# Reading an interface: a minibinder for a Nudix hydrolase domain

The target is a Nudix hydrolase domain-containing protein from Cytophagales, and the sequence shown may be just one domain of it.

Target sequence: MPSSNASVSDPLLQAYAGIARVRVCGLLVQDGTLLLTAHRGLLPRQLSFWSPPGGGWQFGETLQQCLAREFEEETGLAVTVGRFLHLHEFKGPGLQALELFFEVQPTQAGSTPRLGHDPEHGPEAQLLTELAFLTPRQLGQLLPTQVHPVLRDIISTDDVFIPQVRFQ

The starting design, a helical minibinder of 80 residues: MKTKKEIREERLKAFKKIIKPILKKIVFDGDDDADYQLHFFVMDYFTPEDYEELEGDIQEMYLQIEKEYKEEYGDDGEEQ

Modelled complex:
Amino acid sequence: MPSSNASVSDPLLQAYAGIARVRVCGLLVQDGTLLLTAHRGLLPRQLSFWSPPGGGWQFGETLQQCLAREFEEETGLAVTVGRFLHLHEFKGPGLQALELFFEVQPTQAGSTPRLGHDPEHGPEAQLLTELAFLTPRQLGQLLPTQVHPVLRDIISTDDVFIPQVRFQ
Amino acid sequence: MKTKKEIREERLKAFKKIIKPILKKIVFDGDDDADYQLHFFVMDYFTPEDYEELEGDIQEMYLQIEKEYKEEYGDDGEEQ
């Protein structure tokens, strides 16, 4: 029987570099703005990076469960997952992924989002620095290096509802 | 049988080896997607704890790459 149980600390480099991942993100539009998170800069002099809330798909959960979990962790909002909007192929040096974007809505209207934190394990919470509703004008004022590619060139929040597939 | 310390050291070495090409793209190519690749890698492939542990080393590596870029292409007044 093959030993595939990846207690693979020795081959972790190869497992990470050789495995494609799926990431699921939520697009929450409210009053002409998008709910976005920012991570602090990772390199000297690097500005913050803005993206839709989301995270990696874990074995044993559905895409909807993943998105609801990640969205609540980052924003404090319980959401319902709506229609599929975008597929974005991600390929870089040693990295491959598919990013799936869904419309989301708060389960309870009028809920106020708040920046997520997890002091015990807060890997994303320690790097996650802002949570805000941004207008397309505010997004347009950011450098291209500060925004997820899905957010570039948006003129109106309606643009996120035009289904797209982005190949690399 | 590897200790917890030895396993962690191997992860840190693997992290640096994987991240270095991304840093080179950021410095040498100015590629907007390389910044995104770095964030994705830290958040979804490795953990933020791995990055937090290595942050000083990674930033030092980045600064060394910037130095190599200056030596190859010059750091004259074009950066003003």
């Amino acid at each position: 029987m093959p030993s595939s149980n990846a207690s693979v600390s020795d081959p972790l480099l190869q497992a990470y570099a050789g495995i494609a991942r799926v990431r699921v993100c939520g697009l929450l539009v409210q009053d002409g703005t998008l709910l976005l998170t920012a991570h602090r800069g990772l390199l000297p002099r690097q500005l913050s990076f803005w993206s839709p809330p989301g995270g990696g798909w874990q074995f044993g959960e559905t895409l909807q469960q993943c998105l609801a979990r990640e969205f609540e962790e980052e924003t404090g909002l319980a959401v319902t997952v709506g229609r599929f909007l975008h597929l974005h192929e991600f390929k870089g040096p040693g990295l491959q992924a598919l990013e799936l974007f869904f419309e989301v809505q708060p389960t309870q209207a009028g809920s106020t989002p708040r920046l997520g934190h997890d002091p015990e394990h807060g890997p994303e919470a320690q790097l996650l620095t802002e949570l805000a509703f941004l207008t397309p004008r505010q997004l347009g004022q950011l450098l291209p290096t500060q925004v997820h590619p899905v957010l570039r060139d948006i003129i109106s929040t309606d643009d996120v509802f035009i289904p797209q597939v982005r190949f690399q | 049988m590897k200790t917890k310390k030895e396993i962690r050291e191997e992860r840190l070495k693997a992290f640096k080896k994987i991240i270095k090409p991304i840093l080179k793209k950021i410095v040498f190519d100015g590629d907007d997607d390389a910044d995104y690749q770095l964030h994705f890698f830290v958040m979804d492939y490795f953990t933020p704890e791995d990055y937090e542990e290595l942050e000083g080393d990674i930033q030092e590596m980045y600064l060394q790459i910037e130095k190599e870029y200056k030596e190859e292409y010059g750091d004259d007044g074009e950066e003003q």

The site on the target spans strand residues such as Arg23, Phe49 and Phe90, a helix bearing Leu13 and Tyr16, and loops carrying Leu42, Gln46 and Arg152. Every structure and every effect on binding described here is computed rather than measured. Each round applies one or more swaps to the parent sequence, meaning the best design so far, and is judged against it.

## Round 1: E52R

Should you expect E52R to leave binding intact, or change it? It is predicted to leave it intact.

Glu52, in the binder's third helix, has no steady partner, and arginine there only grazes the target's Ala125. Reversing the charge probably matters little because neither side chain is much engaged. The swap is not kept.

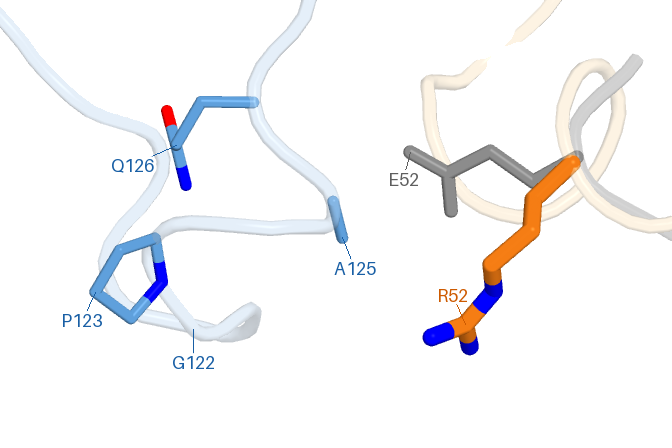
E52R, with the old side chain in gray, the new one in orange, and target residues Pro123, Ala125 and Gln126 in blue. Dashes in these pictures mark polar contacts in a single prediction; a bond that most other predictions lack is treated as absent in the text.

## Round 2: L38F/F41R

Does L38F/F41R damage binding to the target? It does; predicted binding suffers.

Both positions lie in the binder's second helix and retain their target partners: Leu42 and Leu43 for position 38, Leu95 for position 41. Phenylalanine may be too bulky for the first patch, and charged arginine may be a poor neighbor for the second. Either swap could be responsible, and both are discarded.

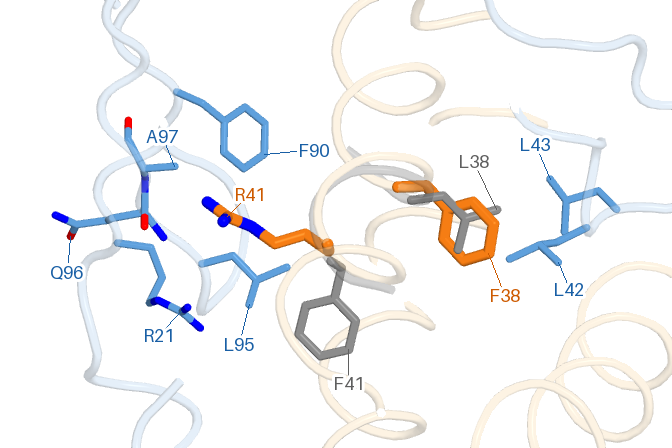
L38F/F41R beside target residues Leu42, Leu43, Phe90 and Leu95.

## Round 3: H39Y/F46M

Does binding survive H39Y/F46M intact? Yes, and it is predicted to improve.

The binder's His39, in the second helix, rests against the target's Leu42 and Phe49. Tyrosine keeps those contacts, reaches the target's own His39 and Gln46, and hydrogen-bonds to the backbone of its Arg40. Binder loop position 46 makes no lasting contact before or after. The larger, hydroxyl-bearing ring is a plausible explanation, although this round does not separate the swaps. Both enter the parent sequence.

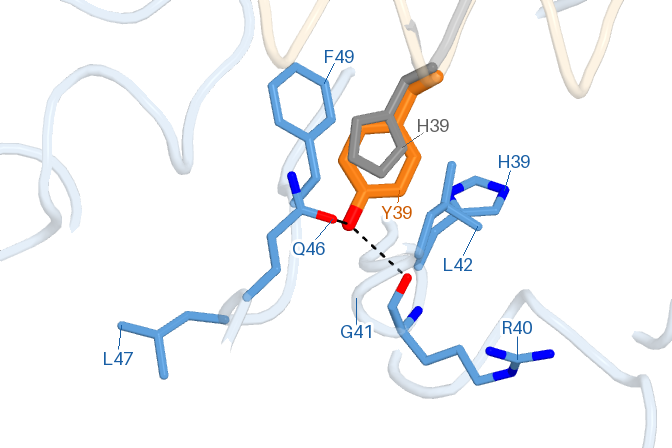
H39Y among target residues His39, Arg40, Leu42, Gln46 and Phe49.

## Round 4: I18V

Should you expect I18V to preserve binding, or change it? The prediction is that it preserves it.

Ile18, in the binder's first helix, touches the target's Leu13, Gly94 and Leu95. Valine, one carbon smaller, reaches only Leu95, which suggests that the other contacts contribute little. The parent sequence retains isoleucine.

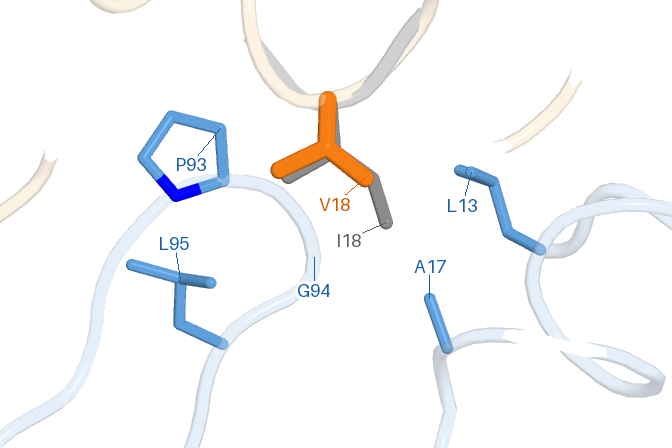
I18V near target residues Leu13, Gly94 and Leu95.

## Round 5: I7P/I26V

Does I7P/I26V damage binding? It does; modelled binding suffers badly.

In the binder's first helix, Ile7 lies against the target's Tyr16, while Ile26 just brushes its Leu43. Neither replacement holds a contact. The binder's Glu10 also loses target Tyr16, and its Lys13 loses target Leu12. Proline lacks the backbone hydrogen that helical bonding requires, so it may distort this stretch, though I26V could share the blame. Both swaps are dropped.

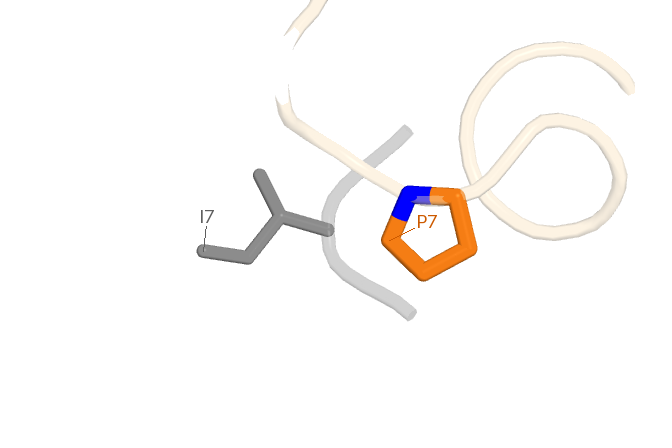
I7P, with the old binder laid onto the new pose and no target residue near enough to draw.

## Round 6: D44E

Does binding survive D44E intact? Yes, it is predicted to hold.

Asp44, in the binder's second helix, forms a salt bridge with the target's Arg23 and a backbone hydrogen bond to its Arg21. With glutamate the hydrogen bond goes but the salt bridge stays, so charge appears to matter more than length. The parent sequence is unchanged.

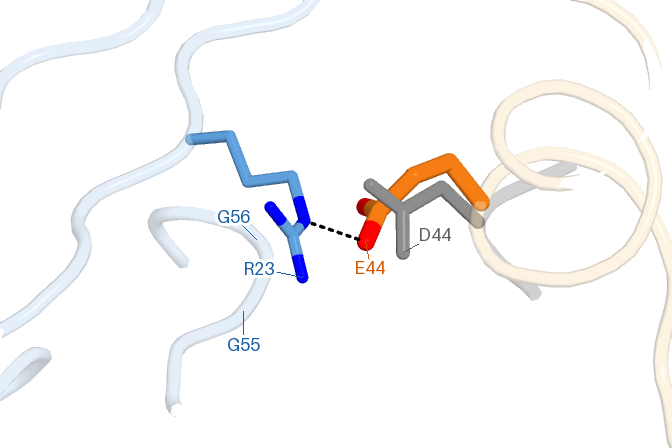
D44E with target residues Arg23, Gly55 and Gly56.

## Round 7: D33N/Y45V

Should you expect D33N/Y45V to leave binding intact, or alter it? Computed binding stays about the same.

At the start of the binder's second helix, Asn33 replaces aspartate's salt bridge to target Arg152 with a hydrogen bond. At the other end, Val45 keeps target Leu95 but gives up tyrosine's contacts with Ala17, Arg21 and the Ile19 backbone. Each position retains a partner, which may be enough. Neither swap is carried forward.

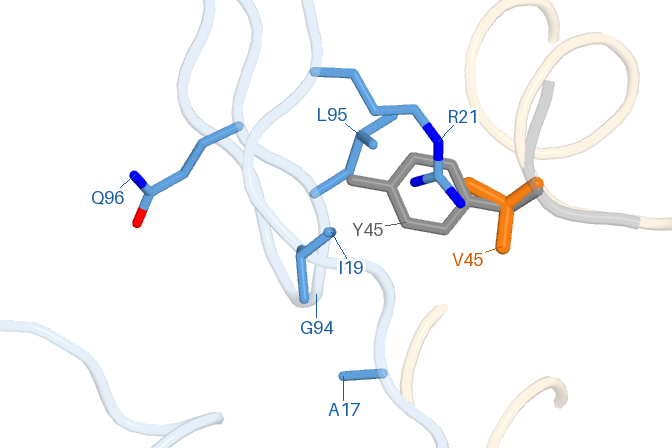
Y45V beside target residues Ala17, Ile19, Arg21 and Leu95.

## Round 8: A14E

Does A14E harm binding to the target? It doesn't; predicted binding is stable.

The small Ala14, in the binder's first helix, nestles against the target's Leu12, Leu13 and Tyr16. Charged glutamate finds no steady partner on this hydrophobic patch, and the binder's Ile7 and Glu10 lose contacts there too. The contacts do not explain why this costs so little. Alanine stays.

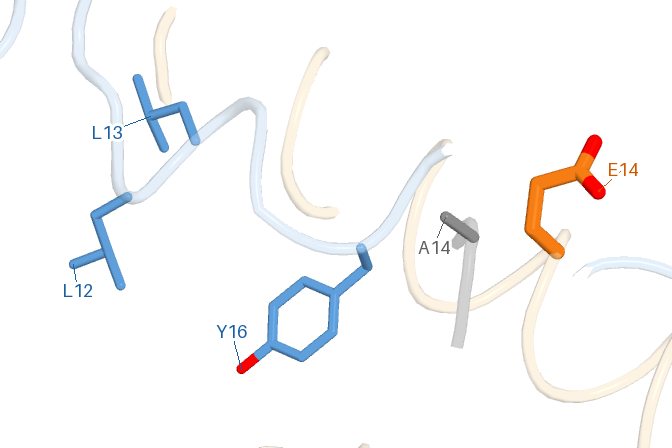
A14E with target residues Leu12, Leu13 and Tyr16.

## Round 9: F40L/D44K

Does binding come through F40L/D44K intact? No, it is predicted to weaken.

In the binder's second helix, Phe40 sits against the target's Arg23, Phe90 and Ala97. Leucine keeps Arg23 but trades the others for Leu95. The binder's Lys44 finds salt bridges to target Glu74 and Glu124, yet places a positive charge beside Arg23, the former partner of aspartate. Repulsion, the missing ring or both could account for the decline. The pair is rejected.

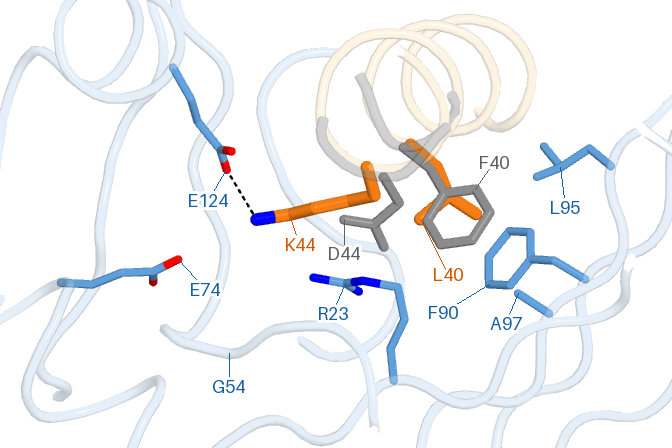
F40L/D44K among target residues Arg23, Glu74, Phe90, Leu95 and Glu124.

## Round 10: P21M/Y39K

Should you expect P21M/Y39K to leave binding as it is, or change it? It is predicted to leave it much as it is.

Methionine at first-helix position 21 touches the target's Pro93, as proline does. The binder's Lys39 loses tyrosine's hydrogen bond and its contacts with target Leu42 and Gln46, but still lies against target His39 and Phe49. Its long carbon chain may partly stand in for the ring, or new contacts from binder Ile22 and Lys25 to Pro93 may compensate. Neither swap is adopted.

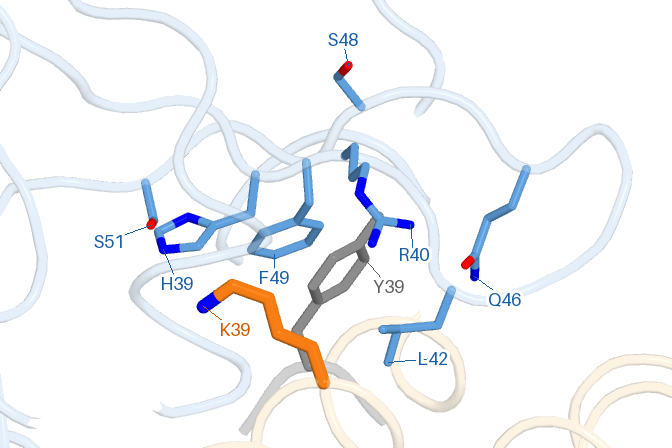
Y39K near target residues His39, Arg40, Leu42 and Phe49.

## Round 11: D33H

Does D33H damage binding? It does; computed binding suffers.

The binder's Asp33 pairs with the target's Arg152, whereas histidine settles against target Phe90. Neighboring binder Asp32 picks up a salt bridge to Arg152, apparently without making up the loss. Since asparagine keeps a link to that arginine and is tolerated in round 7, a direct polar bond from position 33 seems to be what counts. Aspartate remains.

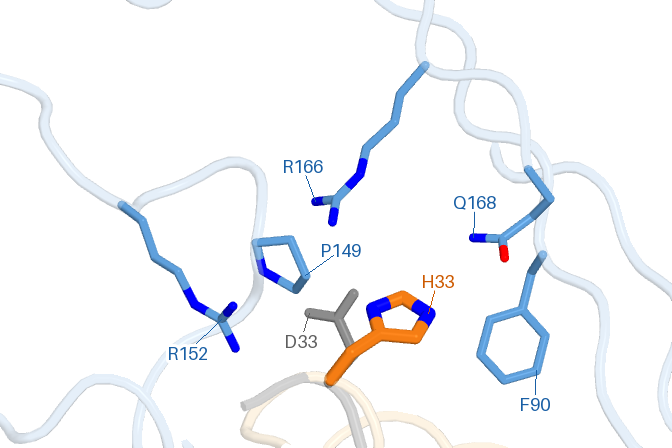
D33H with target residues Phe90, Arg152 and Arg166.

## Round 12: F40P/E52L

Does binding survive F40P/E52L intact? No, modelled binding weakens.

The binder's Pro40 keeps only target Phe90, losing Arg23 and Ala97, and the binder shifts on the target. Its Leu52 meets target Glu124 and Ala125, where glutamate only skims His121. Putting proline in place of a large ring in mid-helix is the likelier cause, though the swaps are not tested apart. Both are discarded.

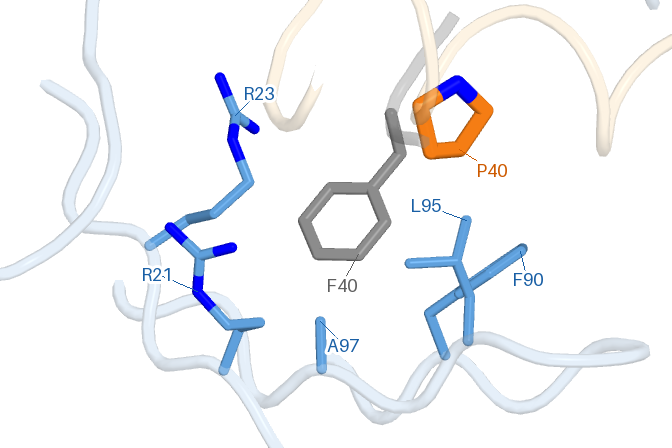
F40P beside target residues Arg23, Phe90 and Ala97.

## Round 13: D35N

Should you expect D35N to leave binding intact, or change it? It is predicted to change it for the better.

Asp35, in the binder's second helix, hydrogen-bonds to the target's Gln46 and touches its Thr145. Asparagine keeps the Gln46 bond and adds another to the Thr145 backbone. An amide can donate a hydrogen bond, as a charged carboxylate cannot, which probably explains the gain. D35N joins the parent sequence.

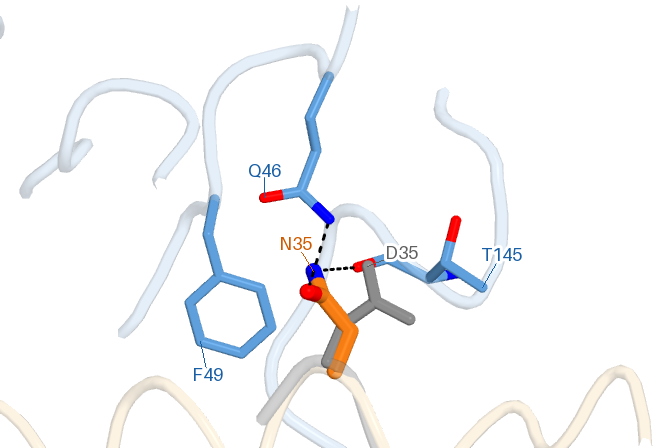
D35N with target residues Gln46, Phe49 and Thr145.

## Round 14: Y39H/I58T

Does Y39H/I58T damage binding to the target? It does; predicted binding falls steeply.

Histidine at binder position 39 keeps target Phe49 and bonds to Gln46, but loses tyrosine's hold on target His39 and on the Arg40 and Leu42 backbone. The binder's Asn35 also loses its bond to target Thr145. In the third helix, Thr58 touches target Leu42, where isoleucine only grazes Leu43. The result agrees with round 3 in favoring tyrosine over histidine, although polar threonine may add its own cost. Neither swap is kept.

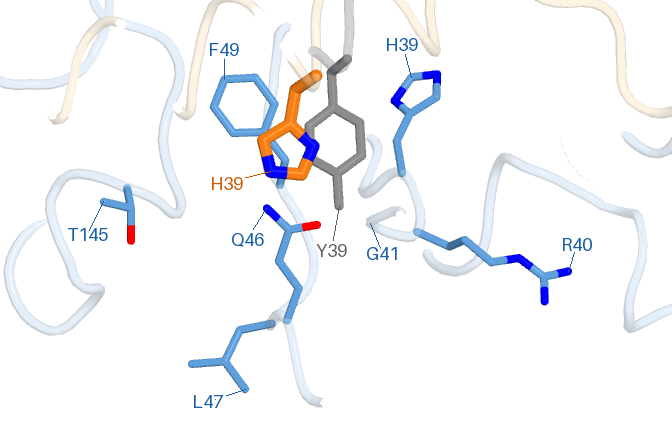
Y39H among target residues His39, Arg40, Gln46 and Phe49.

## Round 15: P21M/L38V

Does binding come through P21M/L38V intact? No, it is expected to weaken.

The binder's Met21 rests on target Pro93, which proline now hardly reaches. Its Leu38 fits against target Leu42 and Leu43, whereas the shorter valine just skims Leu42. P21M is tolerated alongside a different swap in round 10, so suspicion falls on the lost hydrophobic contact at position 38, without proof. The parent sequence stands.

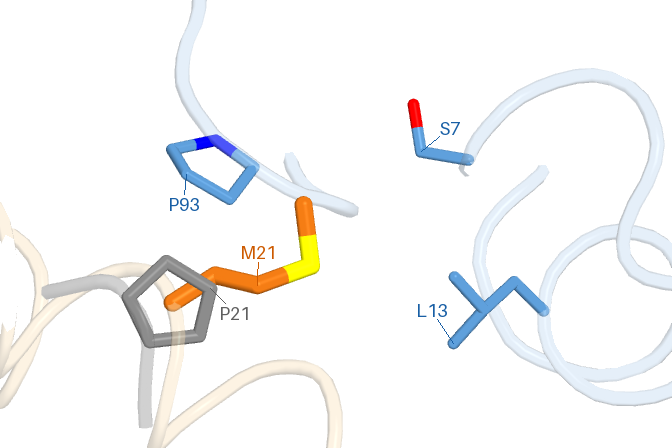
P21M near target residues Ser7, Leu13 and Pro93.

## Round 16: M43L/G77A

Should you expect M43L/G77A to preserve binding, or change it? It is predicted to preserve it.

Met43, in the binder's second helix, touches the target's His39 and Leu127. Leucine reaches only His39, which seems to suffice for a similarly hydrophobic side chain. Binder loop position 77 has no steady partner either way. The swaps are not adopted.

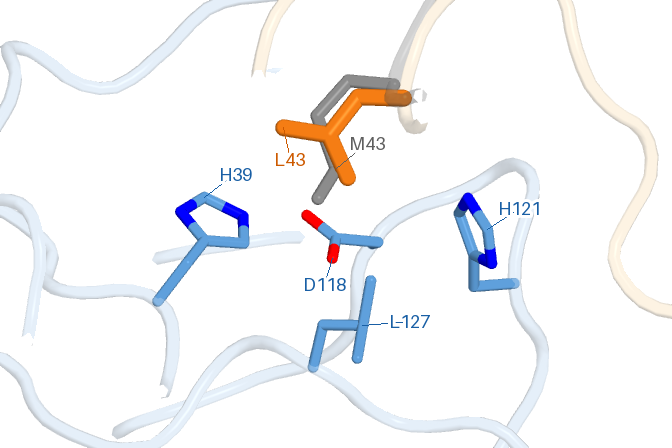
M43L with target residues His39, His121 and Leu127.

## What this target wants from a binder

The best design carries D35N/H39Y/F46M. Its predicted binding is far better than that of the starting design, and its interface is modelled with confidence.

Final sequence: MKTKKEIREERLKAFKKIIKPILKKIVFDGDDDANYQLYFFVMDYMTPEDYEELEGDIQEMYLQIEKEYKEEYGDDGEEQ

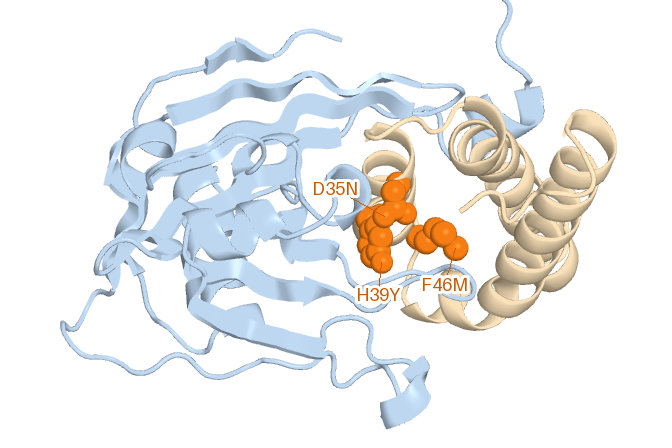
The whole final complex, with the target in pale blue, the binder in pale orange and the D35N/H39Y/F46M side chains as orange spheres.

The binder's second helix carries the core of the interface. The predictions favor asparagine at position 35, to bond with target Gln46 and Thr145, and aspartate or asparagine at 33, to engage target Arg152. On evidence from paired swaps, they also favor tyrosine over histidine at 39, with lysine tolerated; leucine at 38, against target Leu42 and Leu43; and phenylalanine at 40, against target Arg23, Phe90 and Ala97. Either acidic residue serves at 44, opposite Arg23. The binder's Tyr36 sits among target Phe49, Glu99 and His148, but is never varied.

The predictions disfavor histidine at binder position 33. They also argue, less directly, against proline at helical positions 7 and 40, positive charge at 41 or 44, and a bulkier or shorter side chain at 38. The swaps at positions 14, 18, 43, 45 and 77, like arginine at 52, leave predicted binding about level, so a lost contact does not always mean a poorer design.